# Side-chain substitutions in a minibinder against a transcriptional regulator

The target was a transcriptional regulator.

Target sequence: MTLSVSAWLQHKIDEYTFSVRDITVDFYLAQARLDRADCSLQQLRQFNDTCLDMAEVCQLNGDDQSYLHAMGKLHHRLVQEMGNSDRDRLFRIQAYQLARLSLTRLCHQLAMIGEWDKATALQSEFMRHAGWIF

Starting binder sequence: SRLSPYSRAVARELLRIYYGRRLGIPAEEYPIDDEEVEEELEEDDEPARALRAFVEAAESGDPNALMRFFFQ

Co-folded model of the target and the binder:
Amino acid sequence: MTLSVSAWLQHKIDEYTFSVRDITVDFYLAQARLDRADCSLQQLRQFNDTCLDMAEVCQLNGDDQSYLHAMGKLHHRLVQEMGNSDRDRLFRIQAYQLARLSLTRLCHQLAMIGEWDKATALQSEFMRHAGWIF
Amino acid sequence: SRLSPYSRAVARELLRIYYGRRLGIPAEEYPIDDEEVEEELEEDDEPARALRAFVEAAESGDPNALMRFFFQ
């Protein structure tokens, strides 16, 4: 019995399509919830997790630029939220902790593709923001 | 105009989040049933237009459309 290469490829495309749809829907919902003033700590973590899921898809596809974009989107939003005076202290501390983790991933990826100057600049910028707030 | 049950449920939740935010109430307090979702998506305002574009990408079956939407 010979398996069809076309049938196998279509199955893999379908799996990828459904995975991307679910992750993108989860991200859009998480972002909408984060845009509310009453966003909870758990919803903040959900936003972080959905961005990480999308970044992992990009990484598995070997798409370094989309990975950097997803991690950059996450990091910059978390930096915004750690300095957001409309959030309570526990929320801002959680955003800071998640921003540190996203920075580590960004800098690691930038170093892997040889963008050491960008990695250093991001670390310096983050330390300035964190010193300003805390 | 004929959303899958999945897309309708997603759109309903997003409409509740956005319009509840506009009214200053929790999303769960914004009353919208599944049949009203398509009517709300036809509104000529920016949130409705953005949500229609997202739903159209999700219904297309093309993961590149969703990837482009995510990265915009």
């Amino acid at each position: 019995m010979t398996l069809s290469v076309s049938a196998w490829l279509q199955h893999k495309i379908d799996e990828y399509t459904f995975s991307v749809r679910d992750i993108t829907v989860d991200f859009y919902l998480a972002q909408a919830r984060l845009d509310r003033a009453d966003c909870s700590l758990q919803q903040l973590r959900q936003f972080n997790d959905t961005c990480l899921d999308m970044a992992e898809v990009c990484q598995l596809n070997g798409d370094d630029q989309s990975y950097l974009h997803a991690m950059g989107k996450l990091h910059h939003r978390l930096v915004q939220e750690m300095g957001n005076s409309d959030r309570d202290r526990l929320f801002r501390i959680q955003a800071y902790q998640l921003a540190r983790l996203s920075l580590t991933r960004l800098c690691h990826q930038l170093a892997m593709i040889g963008e050491w100057d960008k990695a250093t600049a991001l670390q310096s910028e983050f330390m300035r923001h964190a010193g300003w707030i805390f | 105009s004929r959303l899958s049950p999945y897309s309708r449920a997603v759109a309903r939740e997003l409409l509740r989040i956005y319009y509840g935010r506009r009214l200053g109430i929790p999303a769960e307090e914004y009353p919208i049933d599944d049949e009203e979702v398509e009517e709300e998506l036809e509104e000529d305002d920016e949130p409705a237009r953005a949500l229609r574009a997202f739903v159209e990408a999700a219904e297309s079956g093309d993961p590149n459309a969703l990837m482009r939407f995510f990265f915009q």

All structures and binding outcomes described here were predicted by computation, and none was measured.

## 1. F69I

F69I sent predicted binding sharply downward from the starting design, which remained the parent, the best design so far. In the parent, binder F69 on helix 4 rested against target Y28. With isoleucine there, the binder could not be placed reliably on the target. A branched aliphatic side chain may have been a poor replacement for a broad, flat ring beside a tyrosine.

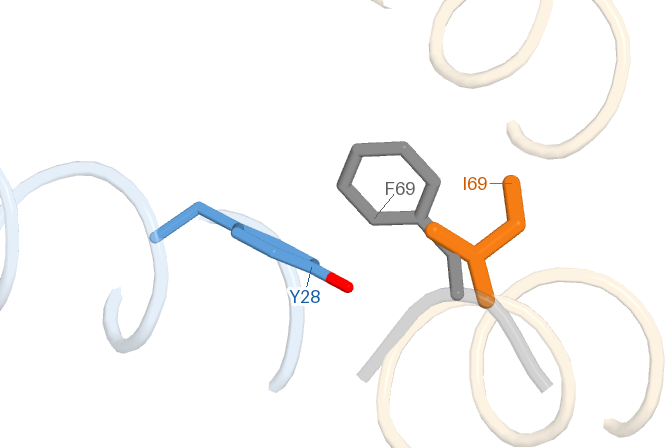
F69I beside target Y28, with the old side chain in gray, the new one in orange and target residues in blue. The close-ups each come from a single predicted structure, whose polar contacts are dashed; a bond that most other predictions lack is treated as absent in the text.

## 2. Y18R/L66F

Y18R/L66F was predicted to weaken binding, and the parent was kept. Binder Y18 on helix 1 had touched target A32, while binder L66 on helix 4 had lain against target R21 and T24. The new complex was too uncertain to interpret. Arginine added positive charge near an arginine-rich stretch of the target, and phenylalanine needed more room than leucine, so either could have been responsible.

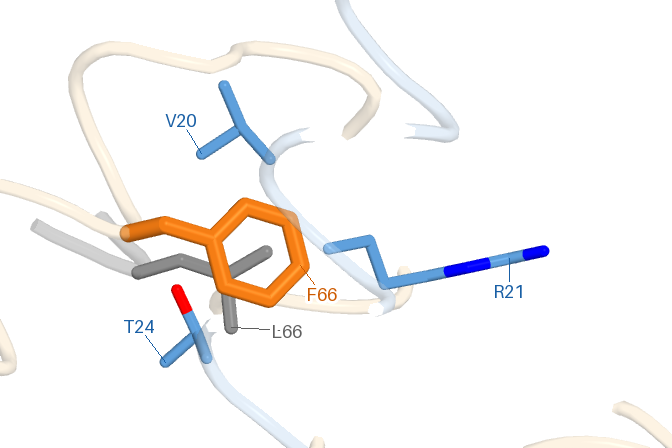
L66F with target V20, R21 and T24.

## 3. F71N

F71N greatly weakened modelled binding and was dropped. Binder F71, near the end of helix 4, had nestled among target C58, S66, H69 and A70. No dependable arrangement emerged for the variant. Asparagine is small and polar, and it probably could not cover the surface that the hydrophobic ring had buried.

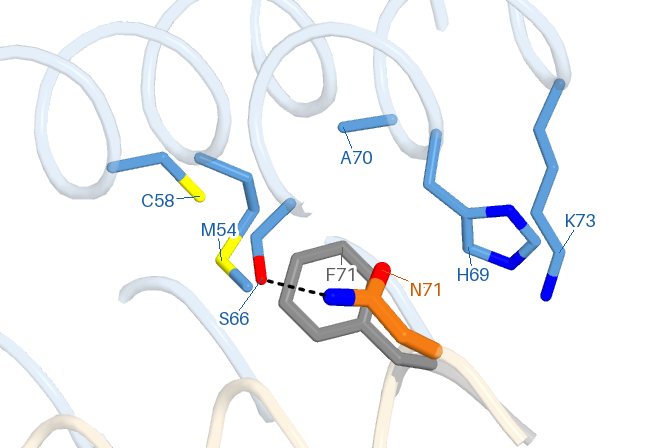
F71N among target M54, C58, S66, H69, A70 and K73.

## 4. I17W/P63Q

What I17W/P63Q did to predicted binding was weaken it severely, so the parent stood. On helix 1, binder I17 had contacted target A32, R33 and R36, with a backbone hydrogen bond to R36. On helix 4, binder P63 had met target Y16, T17 and V20.

The variant's contacts could not be established. Tryptophan may have crowded the first site, or flexible, polar glutamine may have suited the second less well than a compact proline ring. The two effects could not be separated.

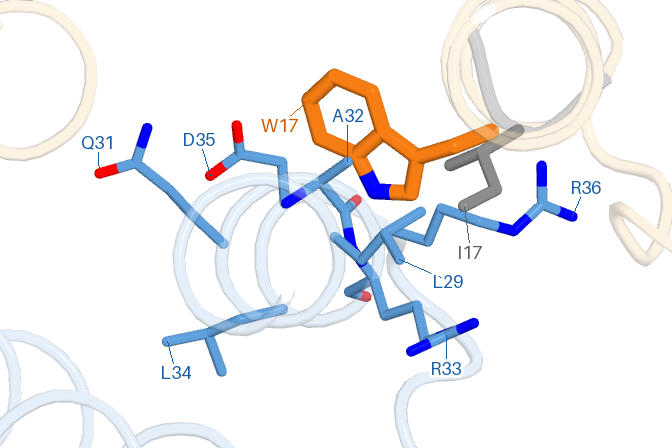
I17W, laid onto the parent's pose, near target L29, A32, R33 and R36.

## 5. L14F

With L14F, the binder's computed hold on the target loosened greatly, and leucine was retained. Binder L14 on helix 1 had made a hydrophobic contact with target L29, whereas the variant had no well-defined position on the target. Since phenylalanine is also hydrophobic, the likelier difficulty was fitting its larger, rigid ring between the helices.

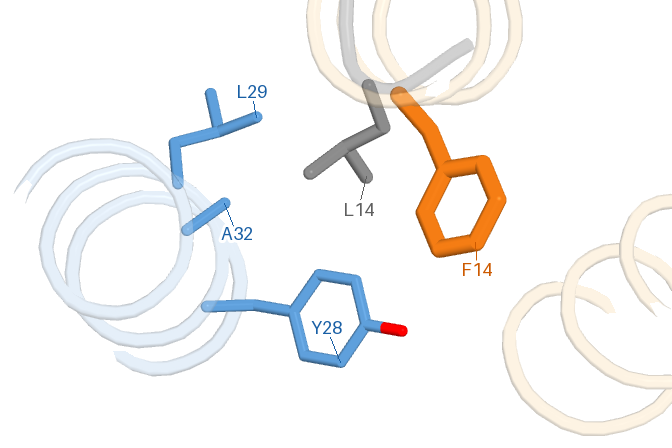
L14F with target Y28, L29 and A32.

## 6. Y6D

For Y6D, the direction of predicted binding was steeply downward, and the parent was unchanged. Binder Y6, early in helix 1, had leaned on target R21 and V25 and formed a hydrogen bond with target D22. The aspartate design gave no trustworthy complex. One plausible cost was placing a charge beside the target's nonpolar V25 and like-charged D22.

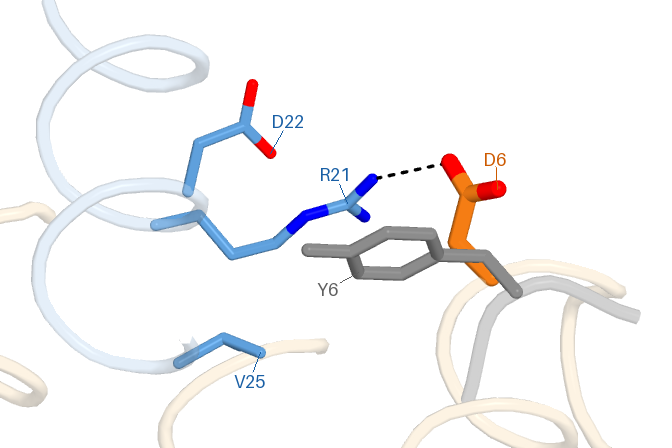
Y6D near target R21, D22 and V25.

## 7. Y6R/I25V

Y6R/I25V was predicted to weaken binding greatly and was not carried forward. In the parent, binder Y6 had engaged target R21, D22 and V25, and binder I25, in a loop, had shared a backbone hydrogen bond with target R36. Neither new residue could be located with confidence.

Arginine could in principle have paired with target D22, but it also brought positive charge toward target R21 and V25. That may have been unfavorable, although a contribution from the shorter loop side chain could not be excluded.

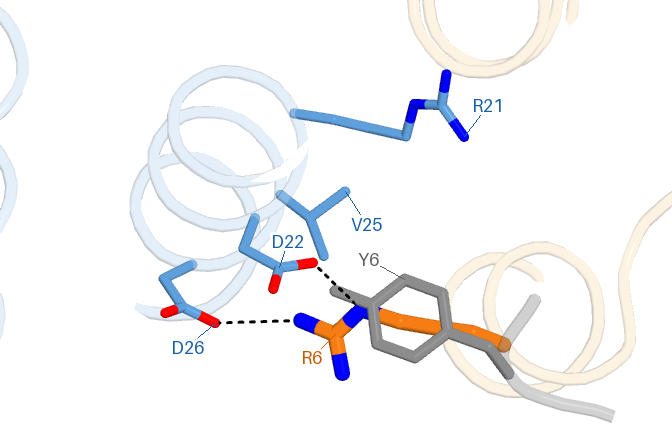
Y6R near target R21, D22, V25 and D26.

## 8. E13T

E13T weakened computed binding by a wide margin, leaving the parent in place. Binder E13 on helix 1 had lain along target L29 and formed a salt bridge with target R33. How the variant would dock was unresolved. Threonine removed a negative charge facing a basic part of the target, and its branching near the backbone is generally unfavorable in helices. Either property may have mattered.

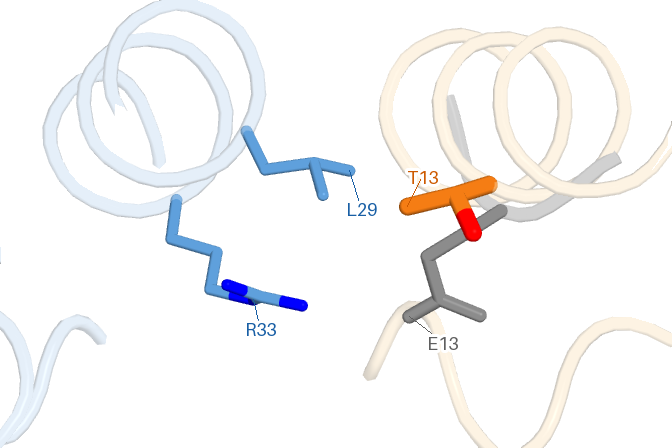
E13T, superimposed on the parent's pose, with target L29 and R33.

## 9. E13Y/A58D

The predicted effect of E13Y/A58D was to weaken binding severely, and both substitutions were discarded. Binder E13 had contacted target L29 and R33, while binder A58 on helix 3 had only grazed target R21. No reliable structure showed what replaced these contacts. Tyrosine, like threonine, removed the charge at position 13, and aspartate put a charge where it might have been costly to bury. Neither could be blamed alone.

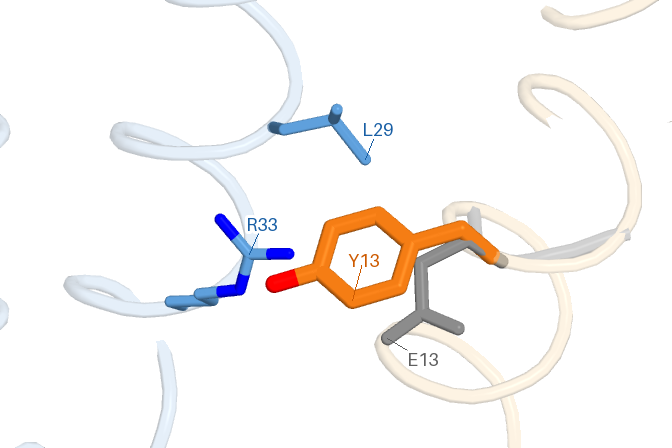
E13Y, laid onto the parent's pose, with target L29 and R33.

## 10. R21W/I25E

With R21W/I25E, the modelled hold on the target loosened, so the parent was kept. The binder's own R21, on helix 1, had rested against target D35 and R36 and hydrogen-bonded to the backbone of D35. Binder I25 had made its backbone hydrogen bond with target R36.

The variant's placement was uncertain. Tryptophan lacks the flexibility and positive charge that may have suited arginine to this site, and any attraction between the new glutamate and target R36 was not enough to rescue the pair.

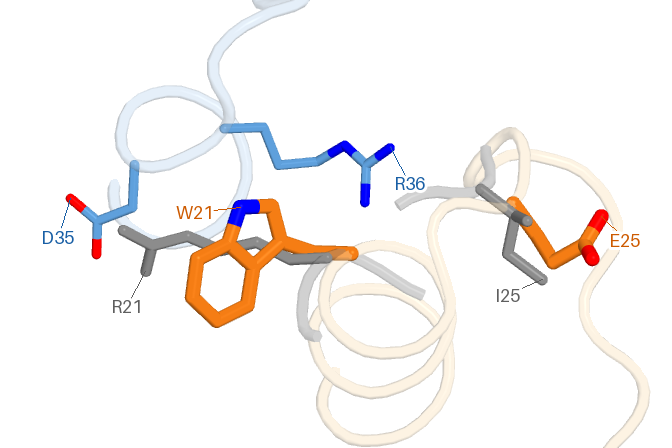
R21W/I25E beside target D35 and R36.

## 11. L51V

L51V moved predicted binding sharply upward, and this design became the parent. Binder position 51, on helix 3, made no consistent contact with the target as either leucine or valine. Elsewhere, binder F70 gained a contact with target C51.

These contacts did not readily explain so large a gain. The smaller side chain may have let the binder's helices settle together differently, presenting helix 4 more favorably to the target.

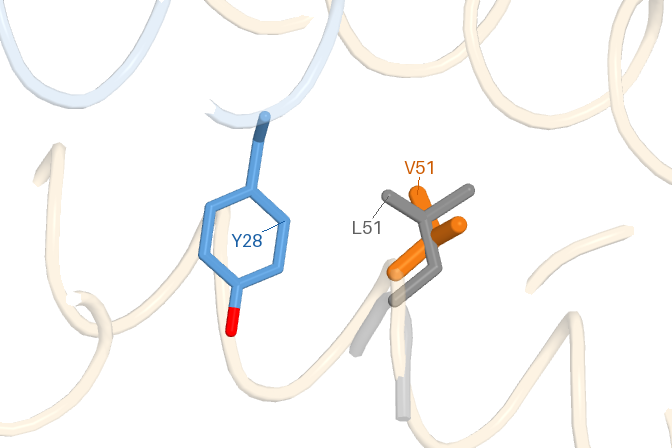
L51V shown with target Y28.

## 12. L66R

L66R was predicted to weaken binding greatly relative to the L51V parent, which was retained. Binder L66 had sat against target R21 and T24, but the arginine design found no convincing fit. A long, positively charged side chain probably suited neither burial at the interface nor the neighboring target arginine. Together with the earlier design containing L66F, this suggested a preference for a moderately sized nonpolar residue.

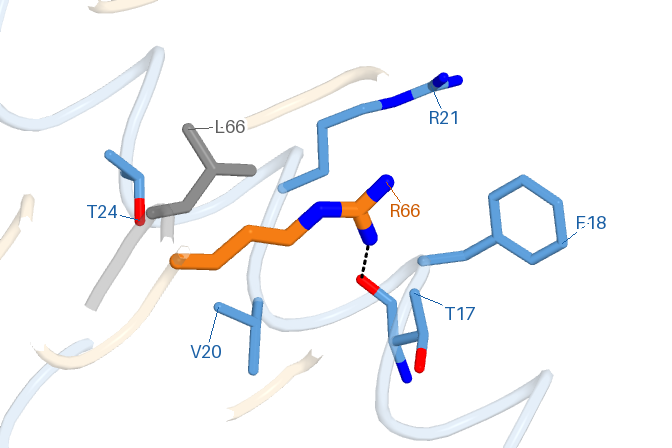
L66R among target T17, F18, V20, R21 and T24.

## 13. E13D

E13D had essentially no effect on predicted binding and was not adopted. The shorter aspartate only brushed target L29 and no longer formed the salt bridge with target R33. Binder Y6 also lost its hydrogen bond to target D22, and binder F71 its contact with target C58.

That particular salt bridge therefore seemed dispensable in this parent. The contrast with threonine suggested that negative charge in the area might be enough, although the two were tested in different parents.

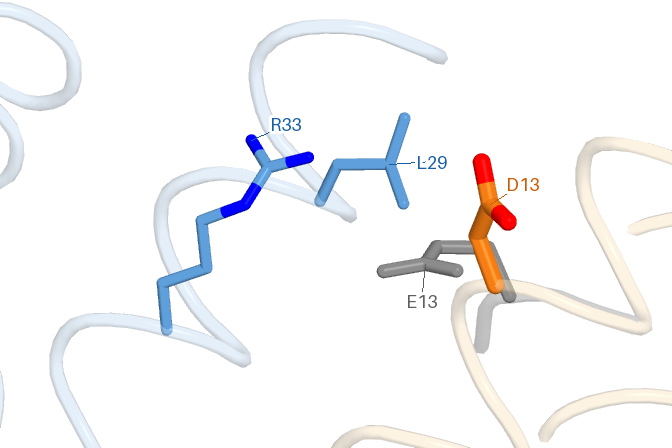
E13D with target L29 and R33.

## 14. F70W

What F70W did to computed binding was weaken it, and the parent stayed. Binder F70 on helix 4 had lain among target F27, C51, M54, A70 and K73, with a backbone hydrogen bond to K73. Tryptophan additionally reached target I23, T24 and T50 and hydrogen-bonded to T24, but gave up K73.

The bond from binder Y6 to target D22 and the contact of binder F71 with target C58 also disappeared. The larger ring may have shifted the binder's seating, so that touching more residues did not mean fitting better.

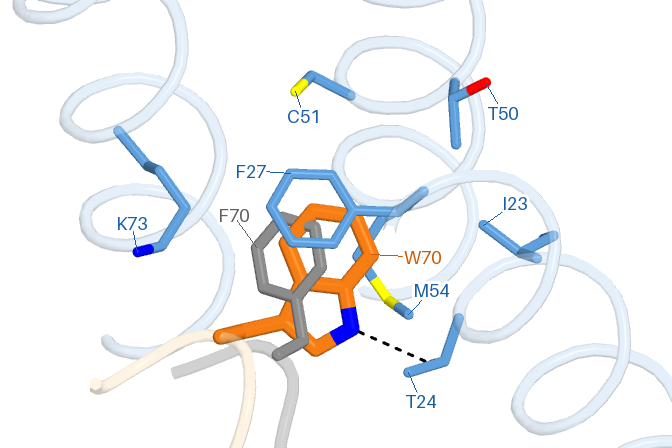
F70W among target I23, T24, F27, T50, C51, M54 and K73.

## 15. A50S/A58L

With A50S/A58L, the binder's predicted hold tightened, and both substitutions joined L51V in a new parent. Both lay on helix 3. Where binder A58 had barely reached target R21, leucine settled against both R21 and V25. Binder position 50 went from no lasting contact to a light touch on target Y28. Binder Y18 gained a hydrogen bond to target D35, while binder Y6 lost its bond to target D22.

Added hydrophobic packing by leucine was a plausible explanation, but neither substitution was tested alone.

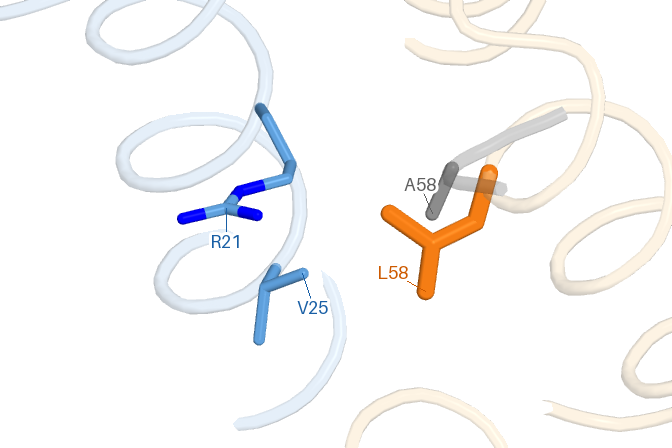
A58L beside target R21 and V25.

## 16. P26D/F70L

For P26D/F70L, predicted binding went downward, and the pair was set aside. Binder P26, in a loop, had skimmed target R36, whereas aspartate sat close to the like charge of target D38. Leucine at binder position 70 kept target F27 and M54 and added T24, but lost C51, A70 and K73.

Target M54 also exchanged its contact with binder M67 for one with binder F71, and binder Y6 regained its hydrogen bond to target D22. Charge repulsion, a less completely filled pocket, or both could have caused the decline.

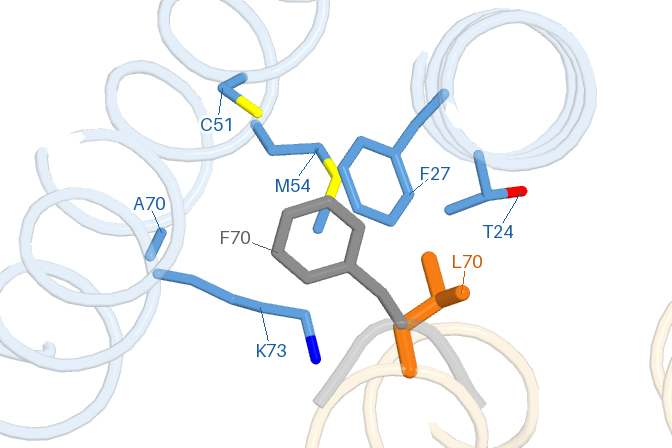
F70L among target T24, F27, C51, M54, A70 and K73.

## 17. I17E/G20A

I17E/G20A was predicted to weaken binding, so the parent remained. Glutamate at binder position 17 formed salt bridges with target R33 and R36. It kept isoleucine's contacts with target A32 and R33 and the backbone hydrogen bond to R36, but no longer packed against R36. Binder position 20 grazed target R36 both before and after, and binder E13 lost its contact with target L29.

The new salt bridges may not have repaid the loss of nonpolar packing and the cost of taking glutamate partly out of water. Replacing glycine could also have contributed.

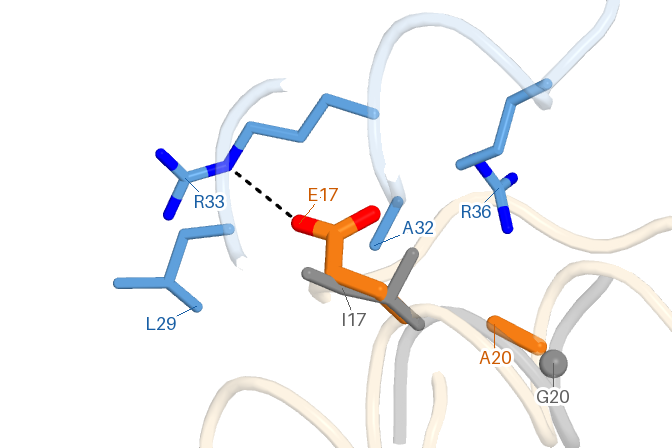
I17E/G20A with target L29, A32, R33 and R36.

## 18. Y18L

Y18L made little difference to modelled binding and was not carried forward. Binder Y18 had contacted target A32 and D35 and hydrogen-bonded to D35, while leucine only just reached A32. The tyrosine's interactions apparently added little net benefit, perhaps because water could satisfy the same polar groups.

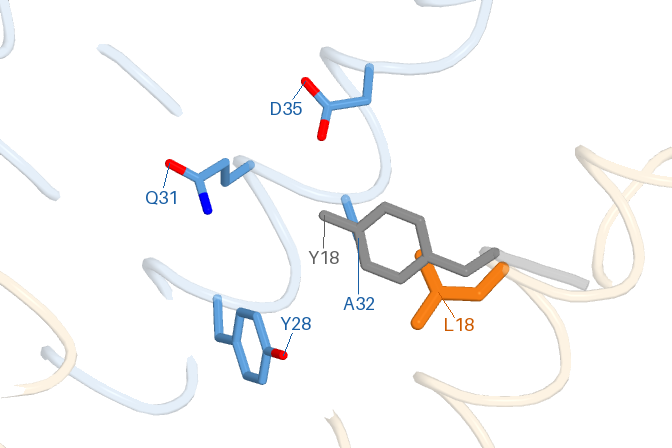
Y18L near target Y28, Q31, A32 and D35.

## 19. Y6I

What Y6I did to predicted binding was leave it about as it was, and the parent was kept. Binder Y6 had rested on target R21 and V25, whereas isoleucine made no persistent target contact. The earlier losses with aspartate and arginine may thus have reflected added charge more than a missing ring. Alternatively, binder L58, which now touched the same two target residues, may have made the tyrosine less important.

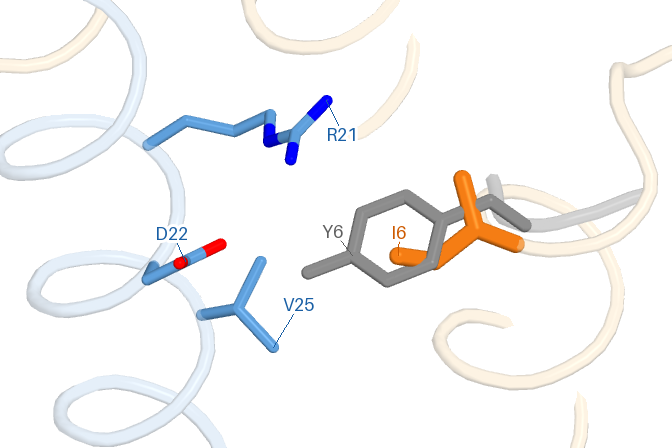
Y6I near target R21, D22 and V25.

## The best design and what the predictions favored

The best design carried A50S/L51V/A58L. It had a confidently modelled interface and was predicted to bind far better than the starting design.

Final binder sequence: SRLSPYSRAVARELLRIYYGRRLGIPAEEYPIDDEEVEEELEEDDEPARSVRAFVEALESGDPNALMRFFFQ

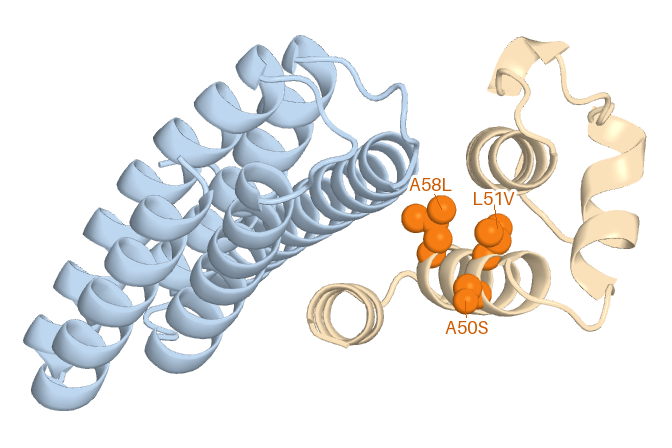
The whole final complex, with the target in pale blue, the binder in pale orange and the A50S/L51V/A58L side chains as orange spheres.

The predictions favored closely fitted hydrophobic side chains on binder helix 4: leucine at 66 against target R21 and T24, phenylalanine at 70 among target F27, C51 and M54, and phenylalanine at 71 beside target C58 and H69. Phenylalanine was also preferred to isoleucine at binder position 69, although it was not a steady contact in the final complex. Binder P63 and M67, along with V10 and F54 on other helices, extended this surface but were never varied alone.

On helix 3, the predictions strongly favored valine over leucine at 51, despite its lack of steady target contact, and favored serine at 50 together with leucine at 58. On helix 1, they favored an acidic residue at 13 near target R33 and leucine at 14 against target L29. Keeping binder I17 and R21 near target R36 was supported only by paired substitutions. In the final parent, binder positions 6 and 18 each tolerated an aliphatic replacement.

The changes to avoid, according to these predictions, were larger rings at binder positions 14 and 70, a small polar residue at 71, loss of the acidic side chain at 13, and added charge at 66 or, at least in the starting design, at 6. Extra hydrogen bonds and salt bridges were no guarantee of better predicted binding, which seemed to depend more on nonpolar side chains of suitable size and shape.